Biochemist: The target is a cyclic nucleotide-binding domain-containing protein: MDLLEIFSDSEDLVDFPAGSVIITEGQEGDLMYVVMDGEAVISLKEKELATAGPGEIIGEMALINSEIRSATVTARTDCTLAQIDQKSFESLLRYVPDFSMHVMNVLANRLQTAYDLIE

The starting design is a 75-residue minibinder: SRAKTLAFLQRNHPDTEEFRAEVVELIRTGVGGGEREQRRRRALLRSYNEMLRVNRKLIADYEPFVRSAERRAAQ

The two are predicted to dock like this:
């Protein structure tokens, strides 16, 4: 699936200079983002967990759980992001099956991690 | 929380079933499209079928985990 193509003409693009914080762990959030250009770093308690580049998404769990941000996301390079609110998220789920499958895979991975921690 | 995730999955499944049913009807009737559009509809139907399969599996996987956590909290 090509989120870059879907959002190429979006009016909800925002820029974050290198080093700026996009999402702060522990804060409430109601937006997710698609990285349109640049690279972002996902971290928790200052430990790098992952990166996100063009076509990848960040912050989607806040829209599913309506909860506190579980990680910090920082622009490693200058980034351009598409902002996606709850209404747009619901439209993506309805009209873009590949997006829905991505969300399902994220939920599957999070459940597997939860089982690993219970042992 | 995982209970909210389960609720999301439980809402999403019947919504997806509704979208699938709309596509099935369009395929059956052929309204509003020729051969190219019918091919697109069939591809979309395959995507919805896969979404429903995965959604059902996730509900089944999350439900006992959520139920176990609720039992522990009640004790």
């Amino acid at each position: 699936m090509d989120l870059l193509e879907i959002f190429s003409d979006s009016e909800d693009l925002v820029d974050f200079p290198a080093g700026s914080v996009i999402i702060t762990e522990g804060q409430e959030g109601d937006l997710m983002y698609v990285v349109m250009d640049g690279e972002a770093v996902i971290s928790l308690k200052e430990k790098e967990l992952a990166t996100a580049g063009p076509g990848e998404i960040i912050g989607e769990m806040a829209l599913i759980n309506s909860e506190i941000r579980s990680a910090t996301v920082t622009a490693r390079t200058d980034c351009t992001l598409a902002q996606i609110d709850q209404k747009s998220f619901e439209s993506l789920l309805r009209y873009v099956p590949d997006f829905s499958m991505h969300v399902m895979n994220v939920l599957a991975n999070r459940l597997q991690t939860a089982y690993d921690l219970i042992e | 929380s995982r209970a909210k995730t389960l609720a999301f999955l439980q809402r999403n499944h019947p919504d997806t079933e509704e979208f699938r049913a709309e596509v099935v009807e369009l395929i059956r009737t052929g309204v509003g499209g020729g051969e190219r559009e019918q091919r697109r509809r069939r591809a979309l139907l395959r995507s919805y079928n896969e979404m429903l399969r995965v959604n059902r599996k996730l509900i089944a996987d999350y439900e006992p985990f959520v139920r176990s956590a609720e039992r522990r909290a009640a004790q």

How does it sit on the target?

Structural biologist: Every structure and outcome here is computed rather than measured. The binder lays two helices across a largely helical surface. On the first, Phe8 nestles among the target's Ile64, Phe89, Leu93 and Leu107, and Thr5 hydrogen-bonds to target Asn65. The second runs along the target from Arg94 and Pro97, past Met101 and Met104, to Ile118.

Biochemist: What does Y48M do?

Structural biologist: It ranks far worse than the start. Binder Tyr48, on the second helix, hydrogen-bonds to the backbone of target Arg94. Methionine has no hydroxyl to offer, which may be why this variant cannot be placed reliably on the target.

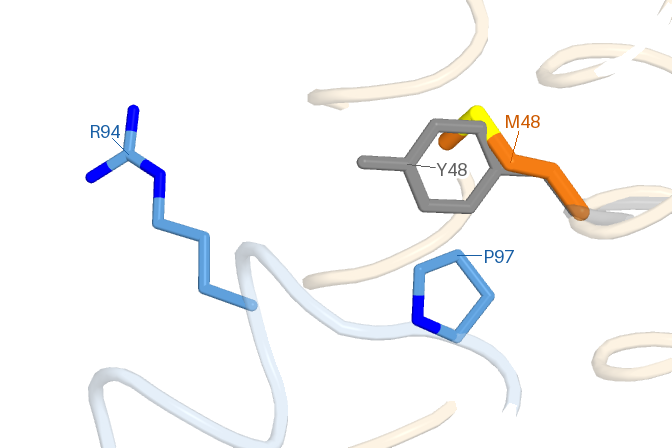
Y48M overlaid on the earlier pose, with the old side chain gray, the new one orange, and target Arg94 and Pro97 blue. The close-ups each come from a single predicted structure, whose polar contacts are dashed; only those that persist from model to model count as bonds in the text.

Biochemist: And E50Y/M51W?

Structural biologist: The pair scores far below the start. Binder Glu50 rests against target Met101, and its neighbor Met51 against target Pro97, Ser100 and Met101. With two bulky aromatics there, no dependable binding mode emerges. Crowding is plausible, but neither replacement can be blamed individually.

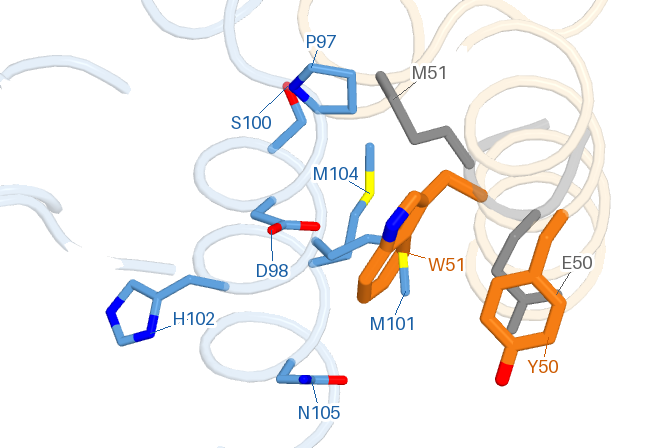
E50Y/M51W overlaid on the earlier pose, near target Pro97, Ser100, Met101 and Met104.

Biochemist: How does Y62L fare?

Structural biologist: It comes out behind the start. Binder Tyr62, farther along the second helix, lies against target Leu107 and Leu111 and hydrogen-bonds to the Leu107 backbone. Leucine is hydrophobic but lacks the ring and hydroxyl, and the variant's placement is uncertain, suggesting that greasiness alone is insufficient.

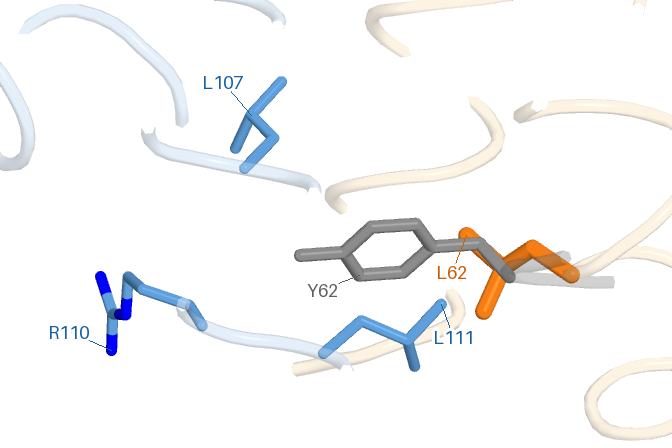
Y62L beside target Leu107, Arg110 and Leu111.

Biochemist: What about L58F/D61E?

Structural biologist: The predicted effect is strongly negative. In the start, binder Leu58 fits against target Met104 and Ala108, while Asp61 only grazes target Leu111 and Tyr115. The variant has no trustworthy pose. Phenylalanine may be too large for that spot, though the longer acid could also contribute.

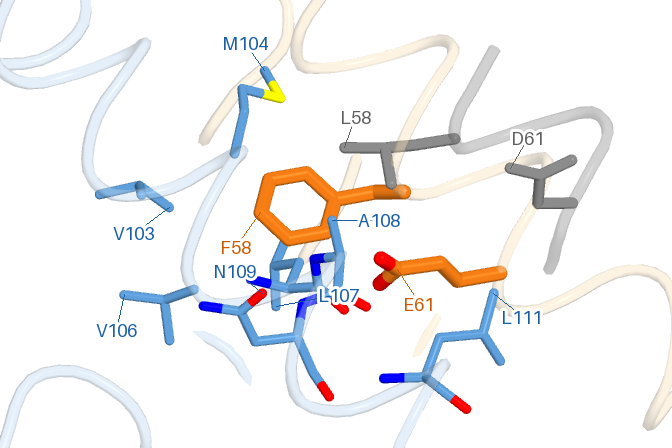
L58F/D61E overlaid on the earlier pose, near target Met104, Leu107, Ala108 and Leu111.

Biochemist: What happens with K4T?

Structural biologist: It is predicted to weaken binding greatly relative to the start. Binder Lys4, on the first helix, leans on target Asn65, and with threonine the docking becomes unreliable. A short, branched side chain may lack the reach, and it generally suits a helix less well.

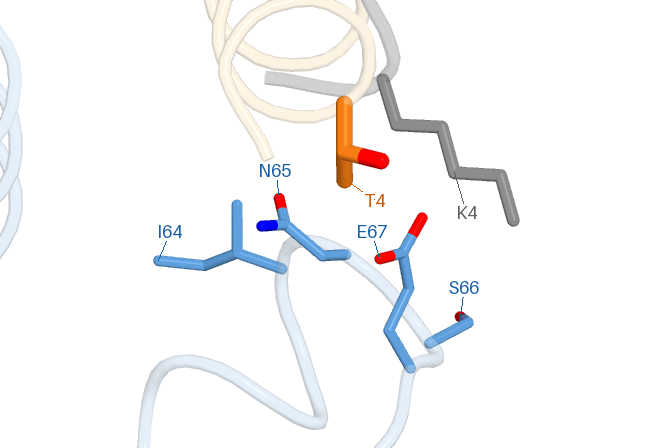
K4T overlaid on the earlier pose, near target Ile64, Asn65 and Glu67.

Biochemist: And Q38R?

Structural biologist: It ranks about level, so the start remains the current lead. Neither glutamine nor arginine at this second-helix position keeps a consistent contact with the target, which probably explains the indifference to added charge.

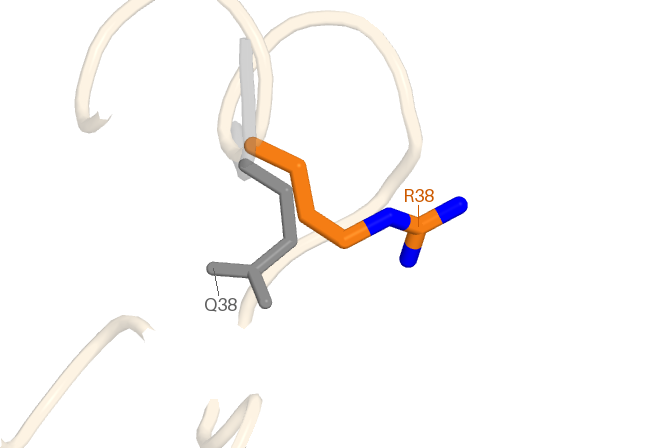
Q38R, with no target residue close enough to be drawn.

Biochemist: Where does Y62D rank?

Structural biologist: Far below the start. The binder loses the ring that covers target Leu107 and Leu111, along with its hydrogen-bonding hydroxyl, and no clear pose results. Aspartate fares worse than leucine here, plausibly because it also brings a charge to a hydrophobic patch.

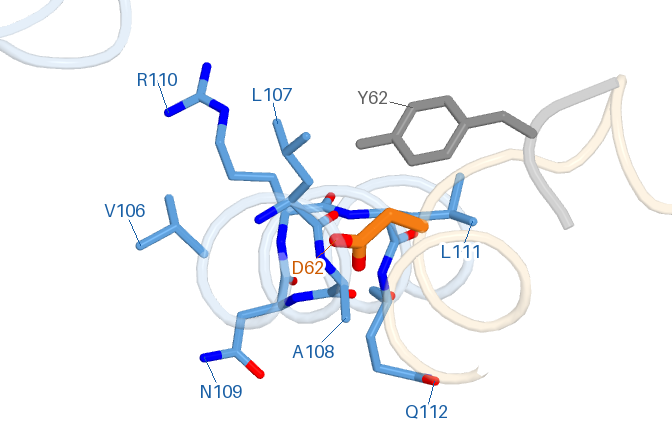
Y62D overlaid on the earlier pose, near target Leu107, Arg110 and Leu111.

Biochemist: What does R2L/F65A do?

Structural biologist: It scores far above the start and becomes the current lead. On the first helix, binder Arg2 skims target Ala114, and Leu2 just brushes target Leu111. On the second, binder Phe65 contacts target Leu111, Ala114, Tyr115 and Ile118, whereas Ala65 keeps only Tyr115. These contacts don't explain the gain. Shedding charge or bulk might help, but the two effects cannot be separated.

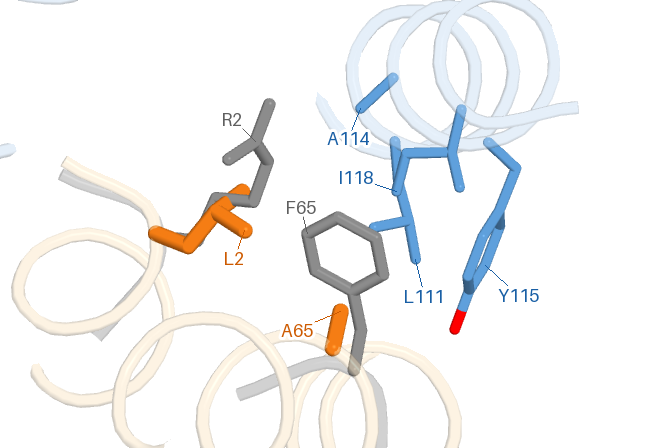
R2L/F65A with target Leu111, Ala114, Tyr115 and Ile118.

Biochemist: And M51S on that background?

Structural biologist: It comes out ahead in the prediction and is carried forward with R2L/F65A. Binder Met51 presses against target Pro97, Ser100 and Met101. Serine retains the Met101 contact and hydrogen-bonds to Ser100, so a small polar side chain seems a better match for the target's hydroxyl.

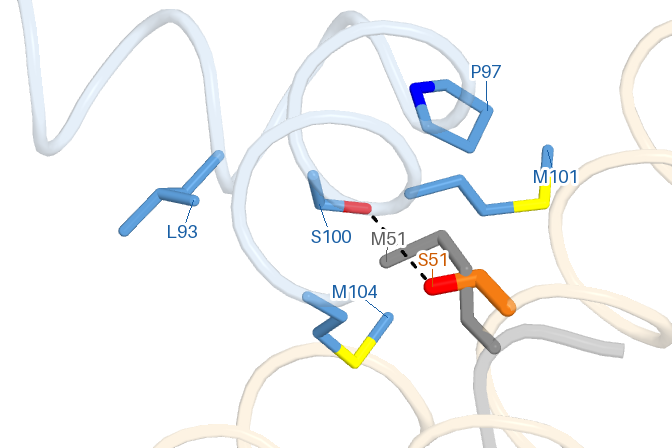
M51S with target Pro97, Ser100, Met101 and Met104.

Biochemist: How about L9P/L44V?

Structural biologist: That ranks far worse than the current lead. Binder Leu9 sits against target Met104 and Leu107, and binder Leu44 against target Pro97. The variant docks differently, with neither new residue holding a steady contact. Proline probably disrupts the first helix, although the shorter valine may share the blame.

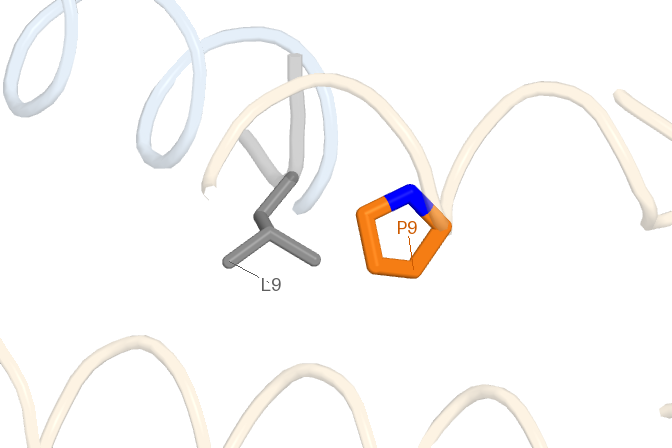
L9P, with the old binder laid onto the new pose and no target residue close enough to be drawn.

Biochemist: What does L2F change?

Structural biologist: The ranking hardly moves, so the binder keeps Leu2. Phenylalanine settles against target Leu111 and Ala114, which leucine only brushes. Meanwhile, binder Ala65 loses target Tyr115 and binder Arg72 loses target Ile118, so the gains and losses may cancel.

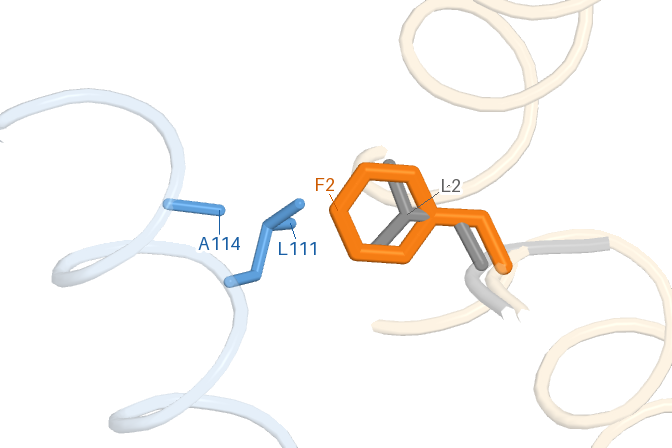
L2F beside target Leu111 and Ala114.

Biochemist: And K4Q/S47L?

Structural biologist: It falls far behind the current lead. Yet binder Gln4 still meets target Asn65, as lysine does, and binder Leu47 still meets target Pro97, as serine does. The contacts leave this loss unexplained, and either replacement could be responsible.

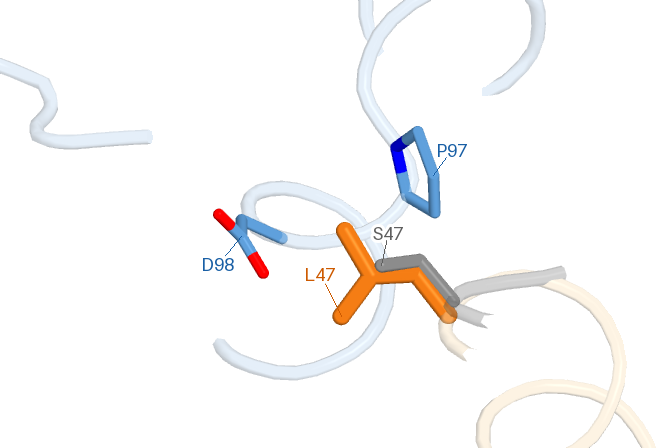
S47L beside target Pro97 and Asp98.

Biochemist: What is the outcome for S1H/R11L?

Structural biologist: Binding is predicted to weaken sharply. In the current lead, binder Ser1, in the N-terminal loop, makes backbone hydrogen bonds with target Asn65 and Glu67, while binder Arg11 scarcely reaches target Ile64. The variant cannot be positioned with confidence. Histidine might disturb that terminal fit, but losing the arginine's charge could matter too.

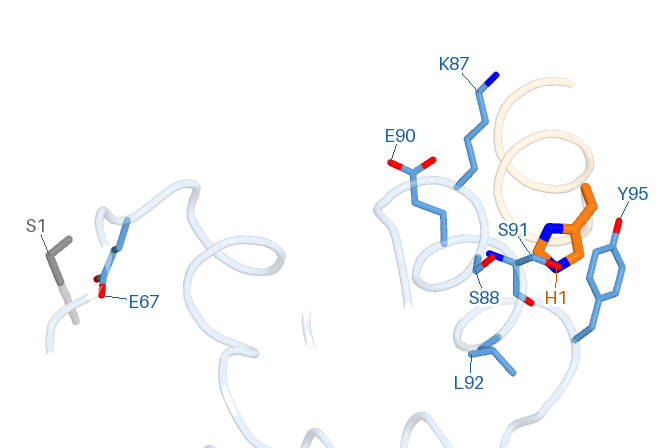
S1H overlaid on the earlier pose, with target residues including Glu67, Ser88 and Ser91.

Biochemist: How does L9F/A65V compare?

Structural biologist: It scores far below the current lead. Both replacements add bulk at existing contacts, where binder Leu9 meets target Met104 and Leu107 and binder Ala65 meets target Tyr115. Either site might be overfilled, though without a reliable pose that remains an inference.

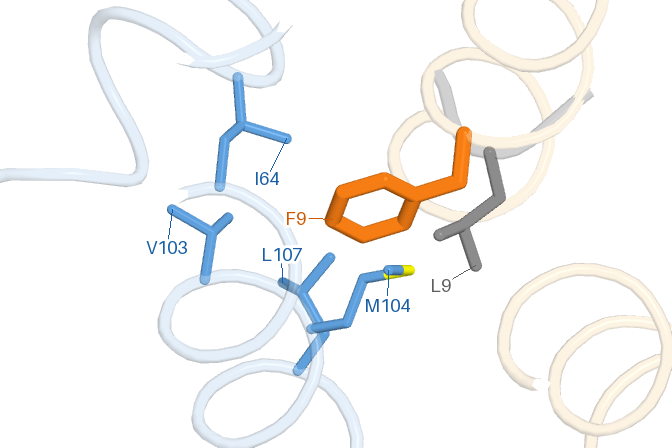
L9F overlaid on the earlier pose, near target Ile64, Val103, Met104 and Leu107.

Biochemist: What about F19V?

Structural biologist: The predicted effect is positive, and the replacement joins the current lead. Like phenylalanine, valine at this first-helix position touches target Arg94 and Tyr95. Binder Glu18 now forms a salt bridge with target Arg94, and binder Thr5 adds a backbone hydrogen bond to target Asn65. The smaller side chain may let the helix settle more favorably.

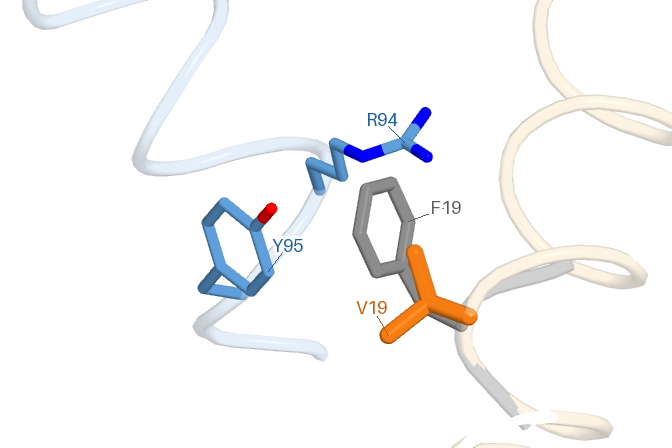
F19V beside target Arg94 and Tyr95.

Biochemist: And S51W?

Structural biologist: It ranks worse than the current lead, so serine stays. Tryptophan lies against target Ser100 and Met104 but gives up the hydrogen bond to Ser100. Binder Val54 gains contact with target Met101, while binder Leu9 loses target Met104. The large ring apparently trades a polar match for less useful packing.

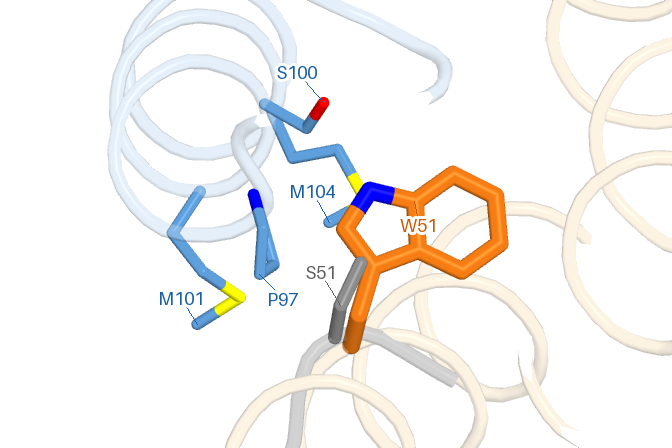
S51W with target Pro97, Ser100, Met101 and Met104.

Biochemist: Which design ranks best overall?

Structural biologist: The one carrying R2L/F19V/M51S/F65A, which ranks far better than the start and has a confidently predicted interface. Its sequence is: SLAKTLAFLQRNHPDTEEVRAEVVELIRTGVGGGEREQRRRRALLRSYNESLRVNRKLIADYEPAVRSAERRAAQ

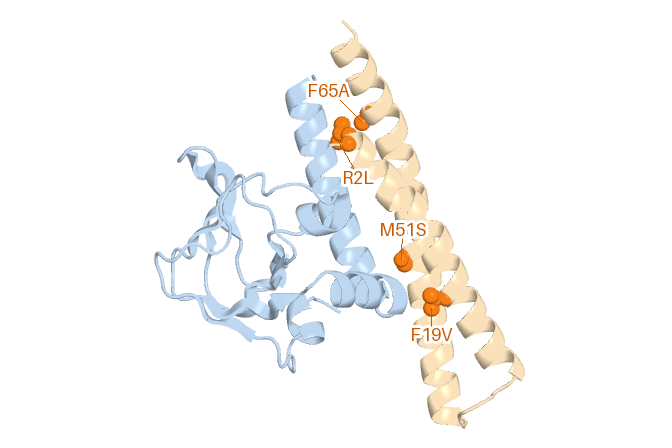
The whole final complex, with the target pale blue, the binder pale orange and side chains that differ from the start as orange spheres.

Biochemist: So what does this target want from a binder?

Structural biologist: The predictions favor hydrophobic coverage secured by well-placed hydrogen bonds. Binder Phe8, Leu9, Val54 and Leu58 cover the target's nonpolar surface around Ile64, Met104 and Leu107, though none is varied alone. Single replacements support tyrosines at binder positions 48 and 62, where they reach the target backbone, and lysine over threonine at 4.

Smaller side chains are favored at two other binder positions: serine at 51, bonding to target Ser100, and valine at 19, beside the salt bridge from binder Glu18 to target Arg94. Binder Leu2 and Ala65 are favored as a pair, with phenylalanine about equal at 2, while position 38 accepts glutamine or arginine.

The predictions argue against methionine at binder position 48, leucine and especially aspartate at 62, and tryptophan at 51. Proline at 9 and extra bulk at 9, 47, 50 or 58 also look risky, though that evidence comes only from paired replacements.